User: How does this starting nanobody sit on its target, a DUF3764 domain-containing protein from Alphaproteobacteria?

Target: MIATFSFKISNSFDEWAAFYDNDISEKKDLLESLSIKPMFRASNVDAPDEVIICWETPNREIIEEFMAQNEANIAQSGHIIESTTLKFFQHS

Starting nanobody: QVQLVESGGGLVQAGGSLRLACIASGRTSSIFATAWFRQAPGKEREFVAAISRVAGFTYYGESVKGRFTISRDNAKNTVYLQMNRLKPEDTAVYFCAALTEFTWGIDLEERYDFWGQGTQVTVSS

Co-folded model of the target and the binder:
């Protein structure tokens, strides 16, 4: 299944993305052990402080639990926690 | 609806060990995380430890890190708190709590929807 996160950032997209890419790299083994596959990150062309990220996951519980345990890193990235919308999609 | 029952509290000498259990019933598959909080007389309730249901991520308060271990047995709907090297300042009523929706701040008591009645732990010097 696909998980999407839409949120606001307090910094630039380039700064946020550098933090995000490094965090994903550091957590590569953990993400693999949970069968989480990062797919893409992008900014909204009409609202540069809005970011979307997309991950593949076996289920919603794994994503939700991972996000909760990673809260401290997420808060340091420029990601504005209270702005987060998490949605789950099935492949057609 | 989730119901929680604590057990394993009691009197122990400083340096000793106790193991608390929290048995969940009802809609246990709806649990996101289970936590222990404690309250000493005249103090505010303090976060002790938590464990997530599916992935088993663990969280510890600074005052217990390295001495306490949280674990789960999902087949028995039970969460355990192993308390080692107990000190008089660990004396408190220990509460089990369950969180049934994803949220930030897993160590914040206001996030938890369901609570047990508490079990007394007394550590004598």
């Amino acid at each position: 299944m696909i998980a999407t996160f839409s949120f606001k950032i307090s910094n630039s997209f380039d700064e946020w993305a550098a933090f995000y890419d490094n965090d994903i790299s550091e957590k590569k083994d953990l993400l693999e052990s949970l069968s989480i596959k990062p797919m893409f990150r992008a900014s909204n062309v009409d609202a540069p402080d809005e970011v979307i990220i997309c991950w593949e996951t076996p289920n919603r519980e794994i994503i939700e639990e991972f996000m909760a345990q990673n809260e401290a890193n997420i808060a340091q990235s420029g990601h504005i926690i209270e702005s987060t919308t998490l949605k789950f999609f099935q492949h057609s | 609806q989730v119901q929680l029952v604590e057990s394993g509290g009691g009197l122990v000498q400083a340096g000793g060990s106790l193991r608390l259990a929290c048995i969940a019933s009802g809609r246990t598959s709806s649990i996101f995380a289970t936590a222990w909080f404690r309250q000493a007389p005249g103090k505010e309730r303090e976060f002790v430890a938590a464990i997530s249901r599916v992935a088993g991520f663990t969280y510890y308060g600074e005052s217990v890190k390295g001495r306490f271990t949280i674990s789960r047995d999902n087949a028995k709907n039970t969460v355990y708190l192993q308390m080692n090297r107990l000190k008089p300042e660990d004396t408190a009523v220990y509460f089990c709590a369950a969180l049934t929706e994803f949220t930030w701040g897993i160590d914040l008591e206001e996030r938890y929807d369901f609570w047990g009645q508490g079990t007394q732990v007394t550590v004598s010097s």

Model: Structures and binding effects here are all predictions, with no binder made or tested. Numbering is sequential along each chain, not an antibody scheme.

The nanobody lies against a largely helical surface. In CDR1, F32 rests on target E64, E65 and A68. In CDR2, the S52 side chain and the V54 and A55 backbones hydrogen-bond to target E65, while F57 and Y59 reach target Q69. In CDR3, F102 and W104 flank target M67, and the G105 backbone bonds to target E71.

User: What happens with nanobody substitutions F32→V, R53→F and F57→P?

Model: F32 covers target E64, E65 and A68, R53 grazes E61 and E65, and F57 lies on E65, F66 and Q69. The modelled interface deteriorates sharply, leaving no reliable pose. Losing two contacting rings may be responsible, though no substitution is isolated.

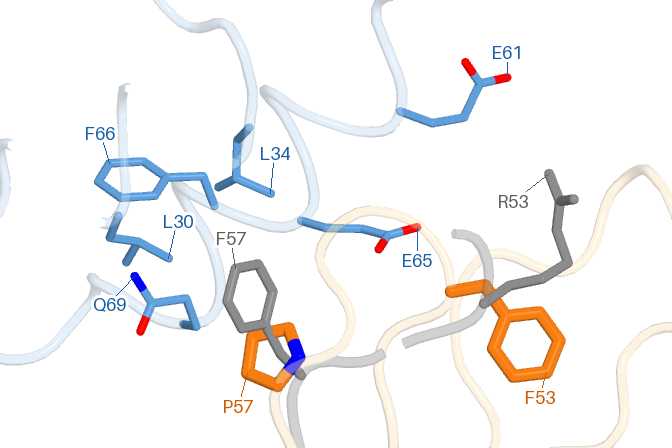
F57→P and R53→F overlaid on the earlier pose near target E61, E65, F66 and Q69, with old side chains gray, new ones orange and target residues blue. Here and below, any dashes link polar atoms that lie close in one sampled model; some don't hold up in repeat predictions, and the text doesn't count them.

User: And S52→T, A55→I and T100→E?

Model: S52 and A55 both bond to target E65; T100 has no steady contact. The modelled interface improves, making this the current lead. T52 keeps the bond, I55 additionally reaches target L34 and I62, and E100 stays unengaged. Nanobody R53, Y59 and W104 gain hydrogen bonds too. Isoleucine's greater hydrophobic reach plausibly helps, but the credit is shared.

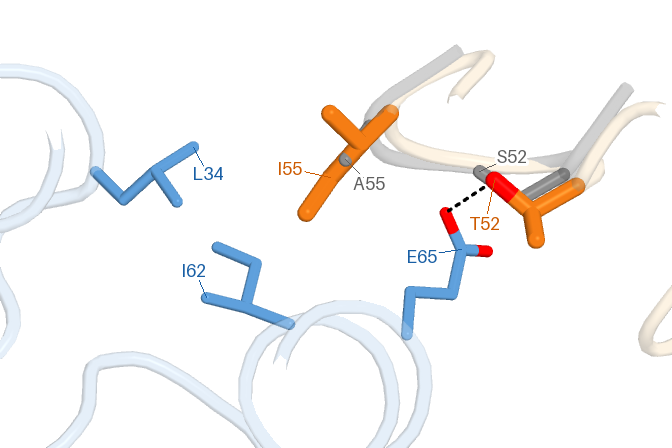
A55→I and S52→T beside target L34, I62 and E65.

User: What about F102→H alone?

Model: F102 sits against target E64, M67, A68 and L86. The substitution is predicted to be severely damaging, and no dependable pose emerges. Histidine is probably too polar for this mostly hydrophobic patch.

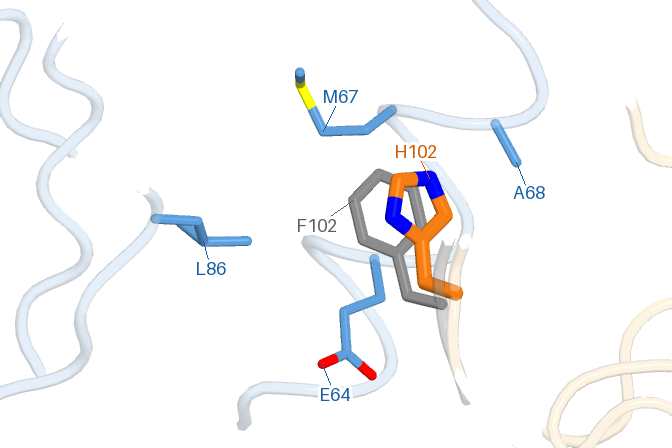
F102→H beside target E64, M67, A68 and L86.

User: F32→I, F102→P and W104→Q together?

Model: The phenylalanines share target E64 and A68, while W104 covers M67, E71, I74, I81 and T84 and bonds to the I81 backbone. The modelled interface deteriorates drastically, with no credible placement. Removing three aromatics likely sacrifices too much buried surface.

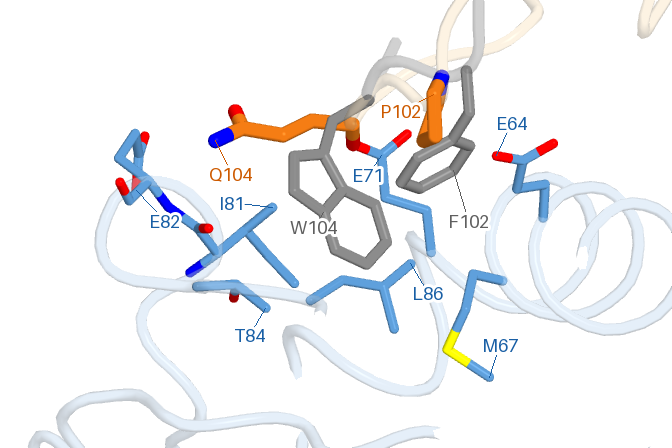
W104→Q and F102→P near target M67, I81 and L86.

User: How do V54→I, Y59→V and I106→E fare?

Model: V54 touches target E61 and E65, Y59 bonds to the A68 and Q69 backbones, and I106 skims E71. The set is predicted to be very damaging. I54 keeps its contacts, V59 disengages, and nanobody F102 loses target M67 and L86. E106 also brings negative charge near target E71, a possible source of repulsion.

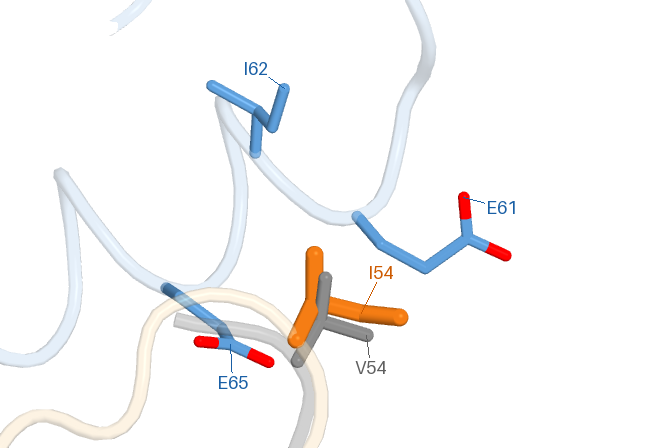
V54→I beside target E61, I62 and E65.

User: And Y59→V by itself?

Model: This removes the tyrosine's bonds and packing with target A68 and Q69. It is predicted to be advantageous and joins the current lead. V59 only brushes those residues, but nanobody F57 gains target L34 and F66, perhaps outweighing lost contacts at nanobody R53, V54 and I55. The previous round's damage therefore probably involves V54→I or I106→E.

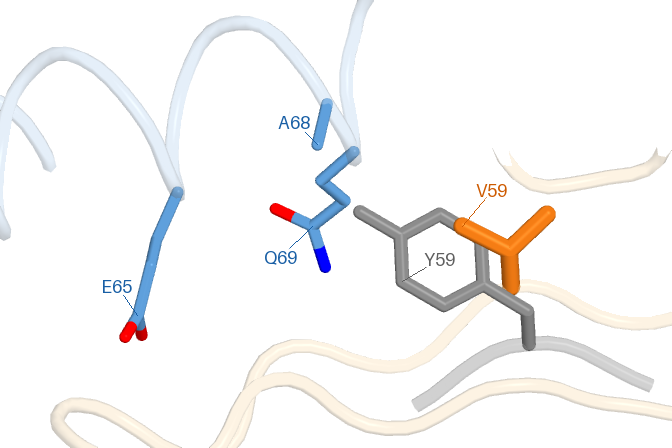
Y59→V near target E65, A68 and Q69.

User: What of F32→I, T52→N, W104→R and I106→L?

Model: F32 and T52 meet target E65, W104 covers M67, E71, I81 and T84, and I106 grazes A68 and E71. The modelled interface deteriorates badly, and the pose becomes uncertain. Arginine may suit the hydrophobic M67 and I81 poorly, though any of the four could contribute.

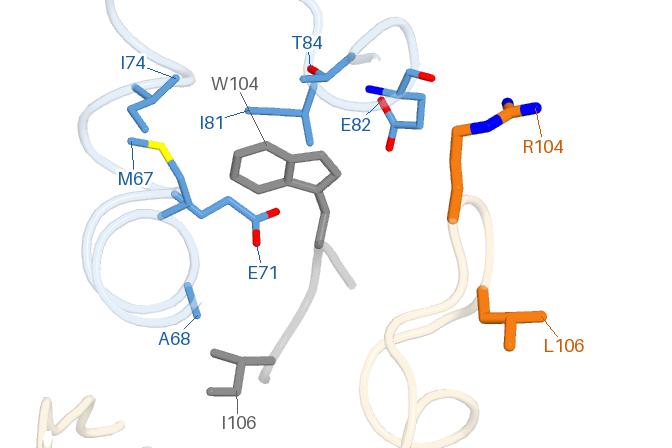
W104→R and I106→L overlaid on the earlier pose near target M67, E71 and I81.

User: I55→V, T58→I and F102→L?

Model: I55 contacts target I62 and E65, T58 skims Q69, and F102 occupies the M67 and L86 patch. Heavy damage is predicted, without a trustworthy pose. The replacements are all hydrophobic, so size and shape may matter too.

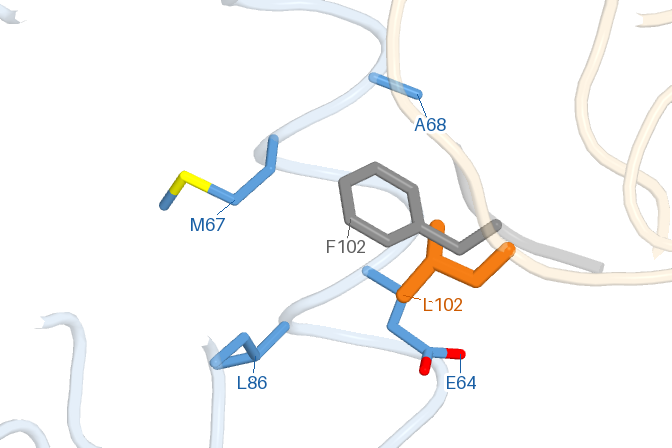
F102→L overlaid on the earlier pose near target M67, A68 and L86.

User: What follows from F32→M, V54→I and G105→A?

Model: F32 rests on target E64, E65 and A68, V54 touches E61 and bonds to E65, and G105 bonds to E71. The modelled interface deteriorates greatly, with no clear placement. Alanine might restrict a backbone shape that glycine allows, but the causes cannot be separated.

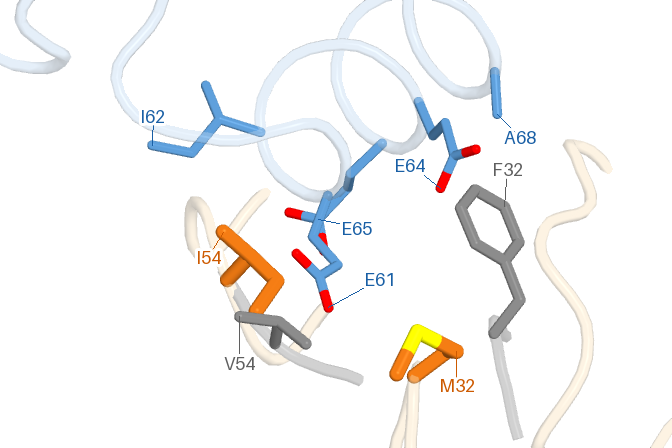
V54→I and F32→M near target E61, E64, E65 and A68.

User: Suppose only T52→S is made?

Model: T52 bonds to and lies against target E65. Reverting it is predicted to be strongly damaging. Serine keeps both interactions; nanobody F57 loses target L34, while I55 gains it and V54 regains target E65. These small shifts do not explain so large a drop.

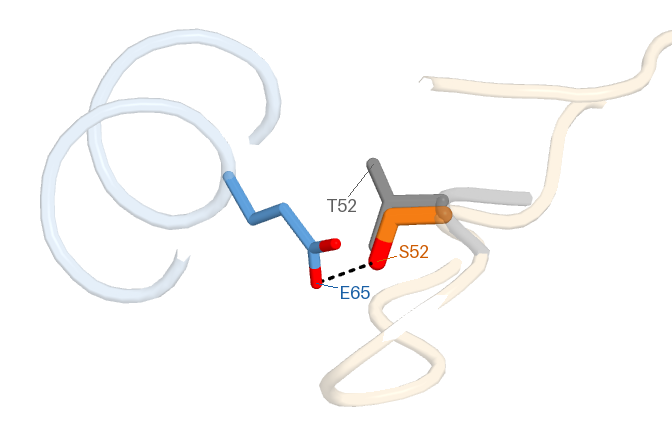
T52→S beside target E65.

User: And F32→H?

Model: F32 spans target E64, E65 and A68. The modelled interface deteriorates markedly. Histidine keeps both glutamates but loses A68, suggesting that the larger, nonpolar ring covers this helix better.

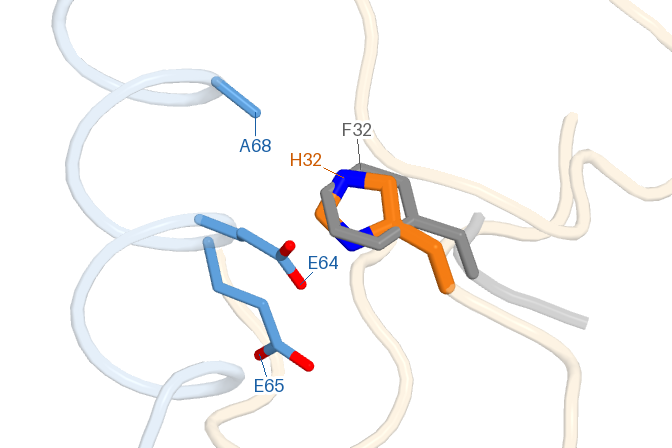
F32→H beside target E64, E65 and A68.

User: What about T52→Y, V54→R, F57→T and W104→D?

Model: T52 and V54 bond to target E65, F57 touches L34, E65, F66 and Q69, and W104 spans M67 to T84. The combination is predicted to be severely damaging, and no convincing pose remains. Tyrosine may crowd target E65, and aspartate may repel target E71.

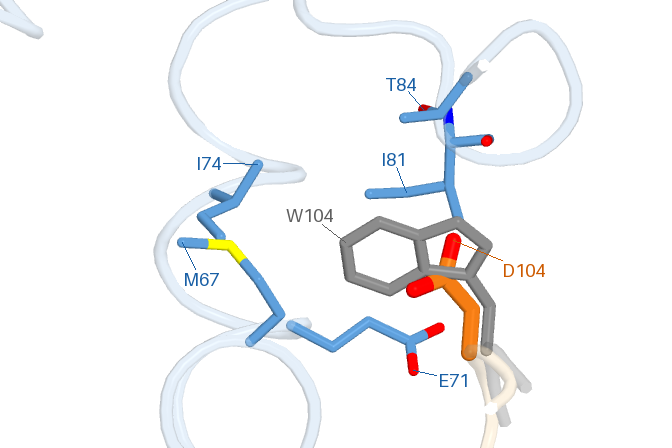
W104→D overlaid on the earlier pose near target M67, E71 and I81.

User: I55→L, V59→Y and W104→F?

Model: I55 meets target I62 and E65, V59 brushes A68 and Q69, and W104 covers M67, E71, I81 and T84. The modelled interface deteriorates steeply. L55 trades target I62 for L34, Y59 regains its backbone bonds, and F104 adds target I74. Nanobody F57 loses target L34 and F66, which may contribute.

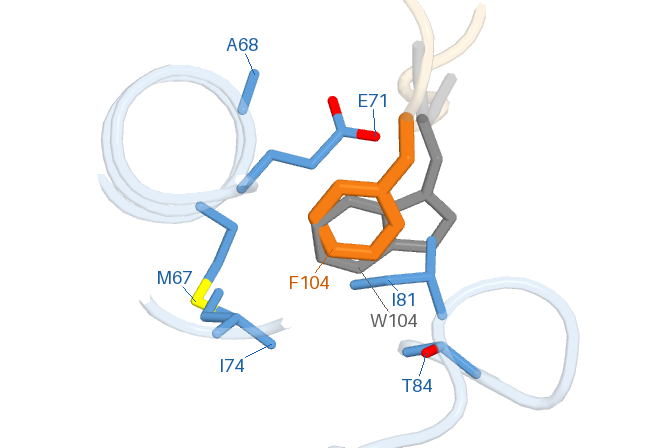
W104→F among target M67, E71, I74, I81 and T84.

User: And I55→L and W104→F with L99→A instead?

Model: I55 and W104 start with those same partners, and L99 has no steady contact. Major damage is predicted. The contacts are unchanged and offer no explanation, although the two shared substitutions become suspects.

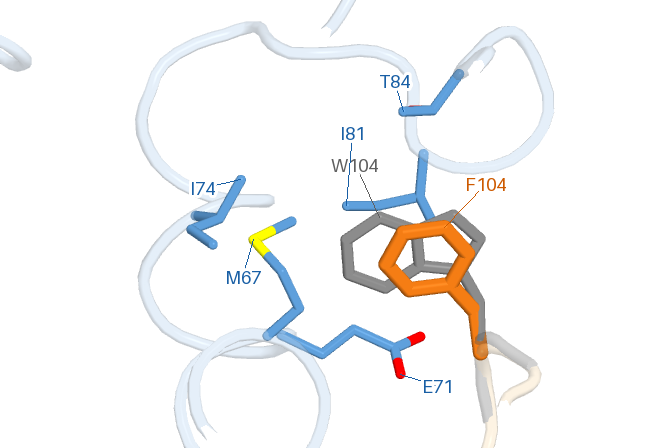
W104→F near target M67, E71 and I81.

User: How about I55→L, T58→V, F102→H and I106→L?

Model: I55 touches target I62 and E65, and F102 the M67 and L86 patch, while T58 and I106 only skim Q69 and A68/E71, respectively. The modelled interface deteriorates sharply, leaving placement unresolved. F102→H did this alone earlier and may suffice here.

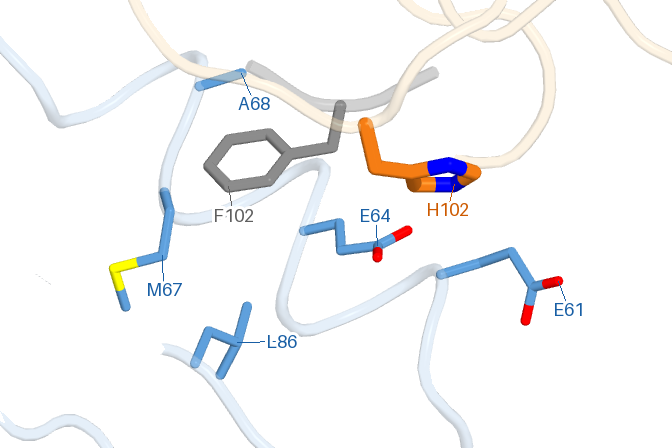
F102→H overlaid on the earlier pose near target E64, M67 and L86.

User: F32→Y, I55→V and G105→N?

Model: F32 and I55 both lie on target E65, and G105 bonds to E71. This is predicted to be highly damaging, with no reliable pose. An added hydroxyl, reduced hydrophobic reach or a stiffer backbone could each be responsible.

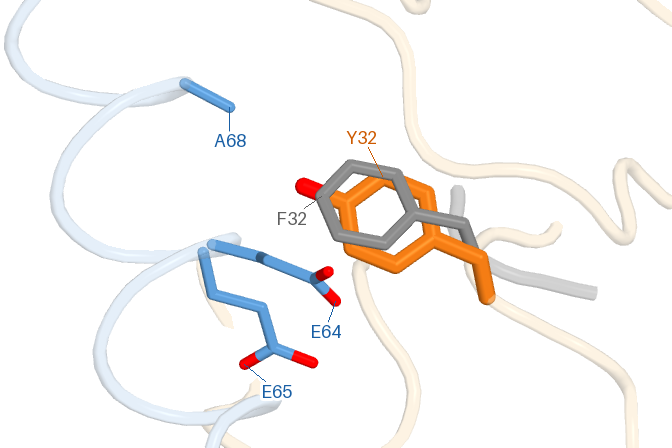
F32→Y near target E64, E65 and A68.

User: What does F102→Y do?

Model: F102 contacts target E64, M67, A68 and L86. The modelled interface deteriorates, though less drastically than with histidine. Tyrosine bonds to target E71 and the A68 backbone but leaves L86. Nanobody W104 loses target M67, E71 and T84, and nanobody D107 approaches the like-charged target E71. The hydroxyl seemingly gains bonds at the cost of hydrophobic packing.

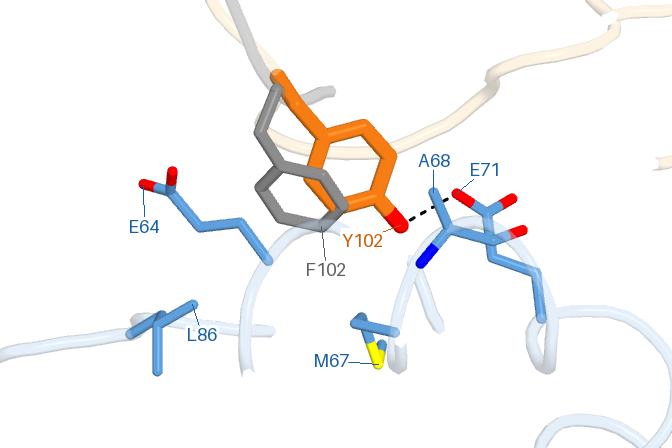
F102→Y near target M67, A68, E71 and L86.

User: And T52→S, V59→Y, E100→T and D107→H?

Model: T52 bonds to target E65 and V59 brushes A68 and Q69; the other two lack steady contacts. The set is predicted to be advantageous and becomes the current lead. S52 keeps its bond, and Y59 bonds to the target Q69 backbone. Nanobody R53, V54 and I55 recover contacts, while F57 loses target L34 and F66. T100 and H107 remain unengaged, but removing two negative charges may suit this acidic surface. Since T52→S alone was damaging, context evidently matters.

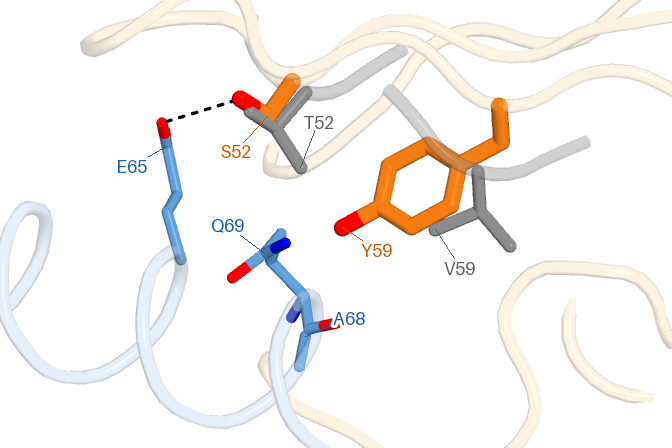
V59→Y and T52→S near target E65, A68 and Q69.

User: Which design is best overall?

Model: That one. It is predicted to be far better than the start, with a confidently modelled interface, yet differs only by A55→I and D107→H.

Final nanobody: QVQLVESGGGLVQAGGSLRLACIASGRTSSIFATAWFRQAPGKEREFVAAISRVIGFTYYGESVKGRFTISRDNAKNTVYLQMNRLKPEDTAVYFCAALTEFTWGIHLEERYDFWGQGTQVTVSS

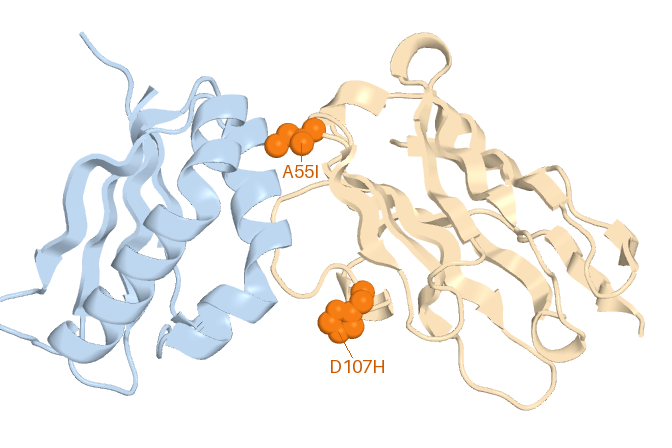
The final complex, with target pale blue, nanobody pale orange and side chains differing from the start as orange spheres.

User: So what does this target want?

Model: The predictions favor surrounding target E65 with CDR2 backbone hydrogen bonds and a small hydroxyl side chain at nanobody position 52. They favor phenylalanine at 32 over target A68, and at 102 against target M67 and L86. The best design also has I55 reaching target L34 and I62, F57 on target Q69, W104 over target M67 and I81, and G105 bonding to target E71, though none of these was varied alone. Serine or threonine at 52, and tyrosine or valine at 59, depend on context. The predictions argue against polar rings at 32 or 102 and, more tentatively, against replacing W104 or adding negative charge near target E71.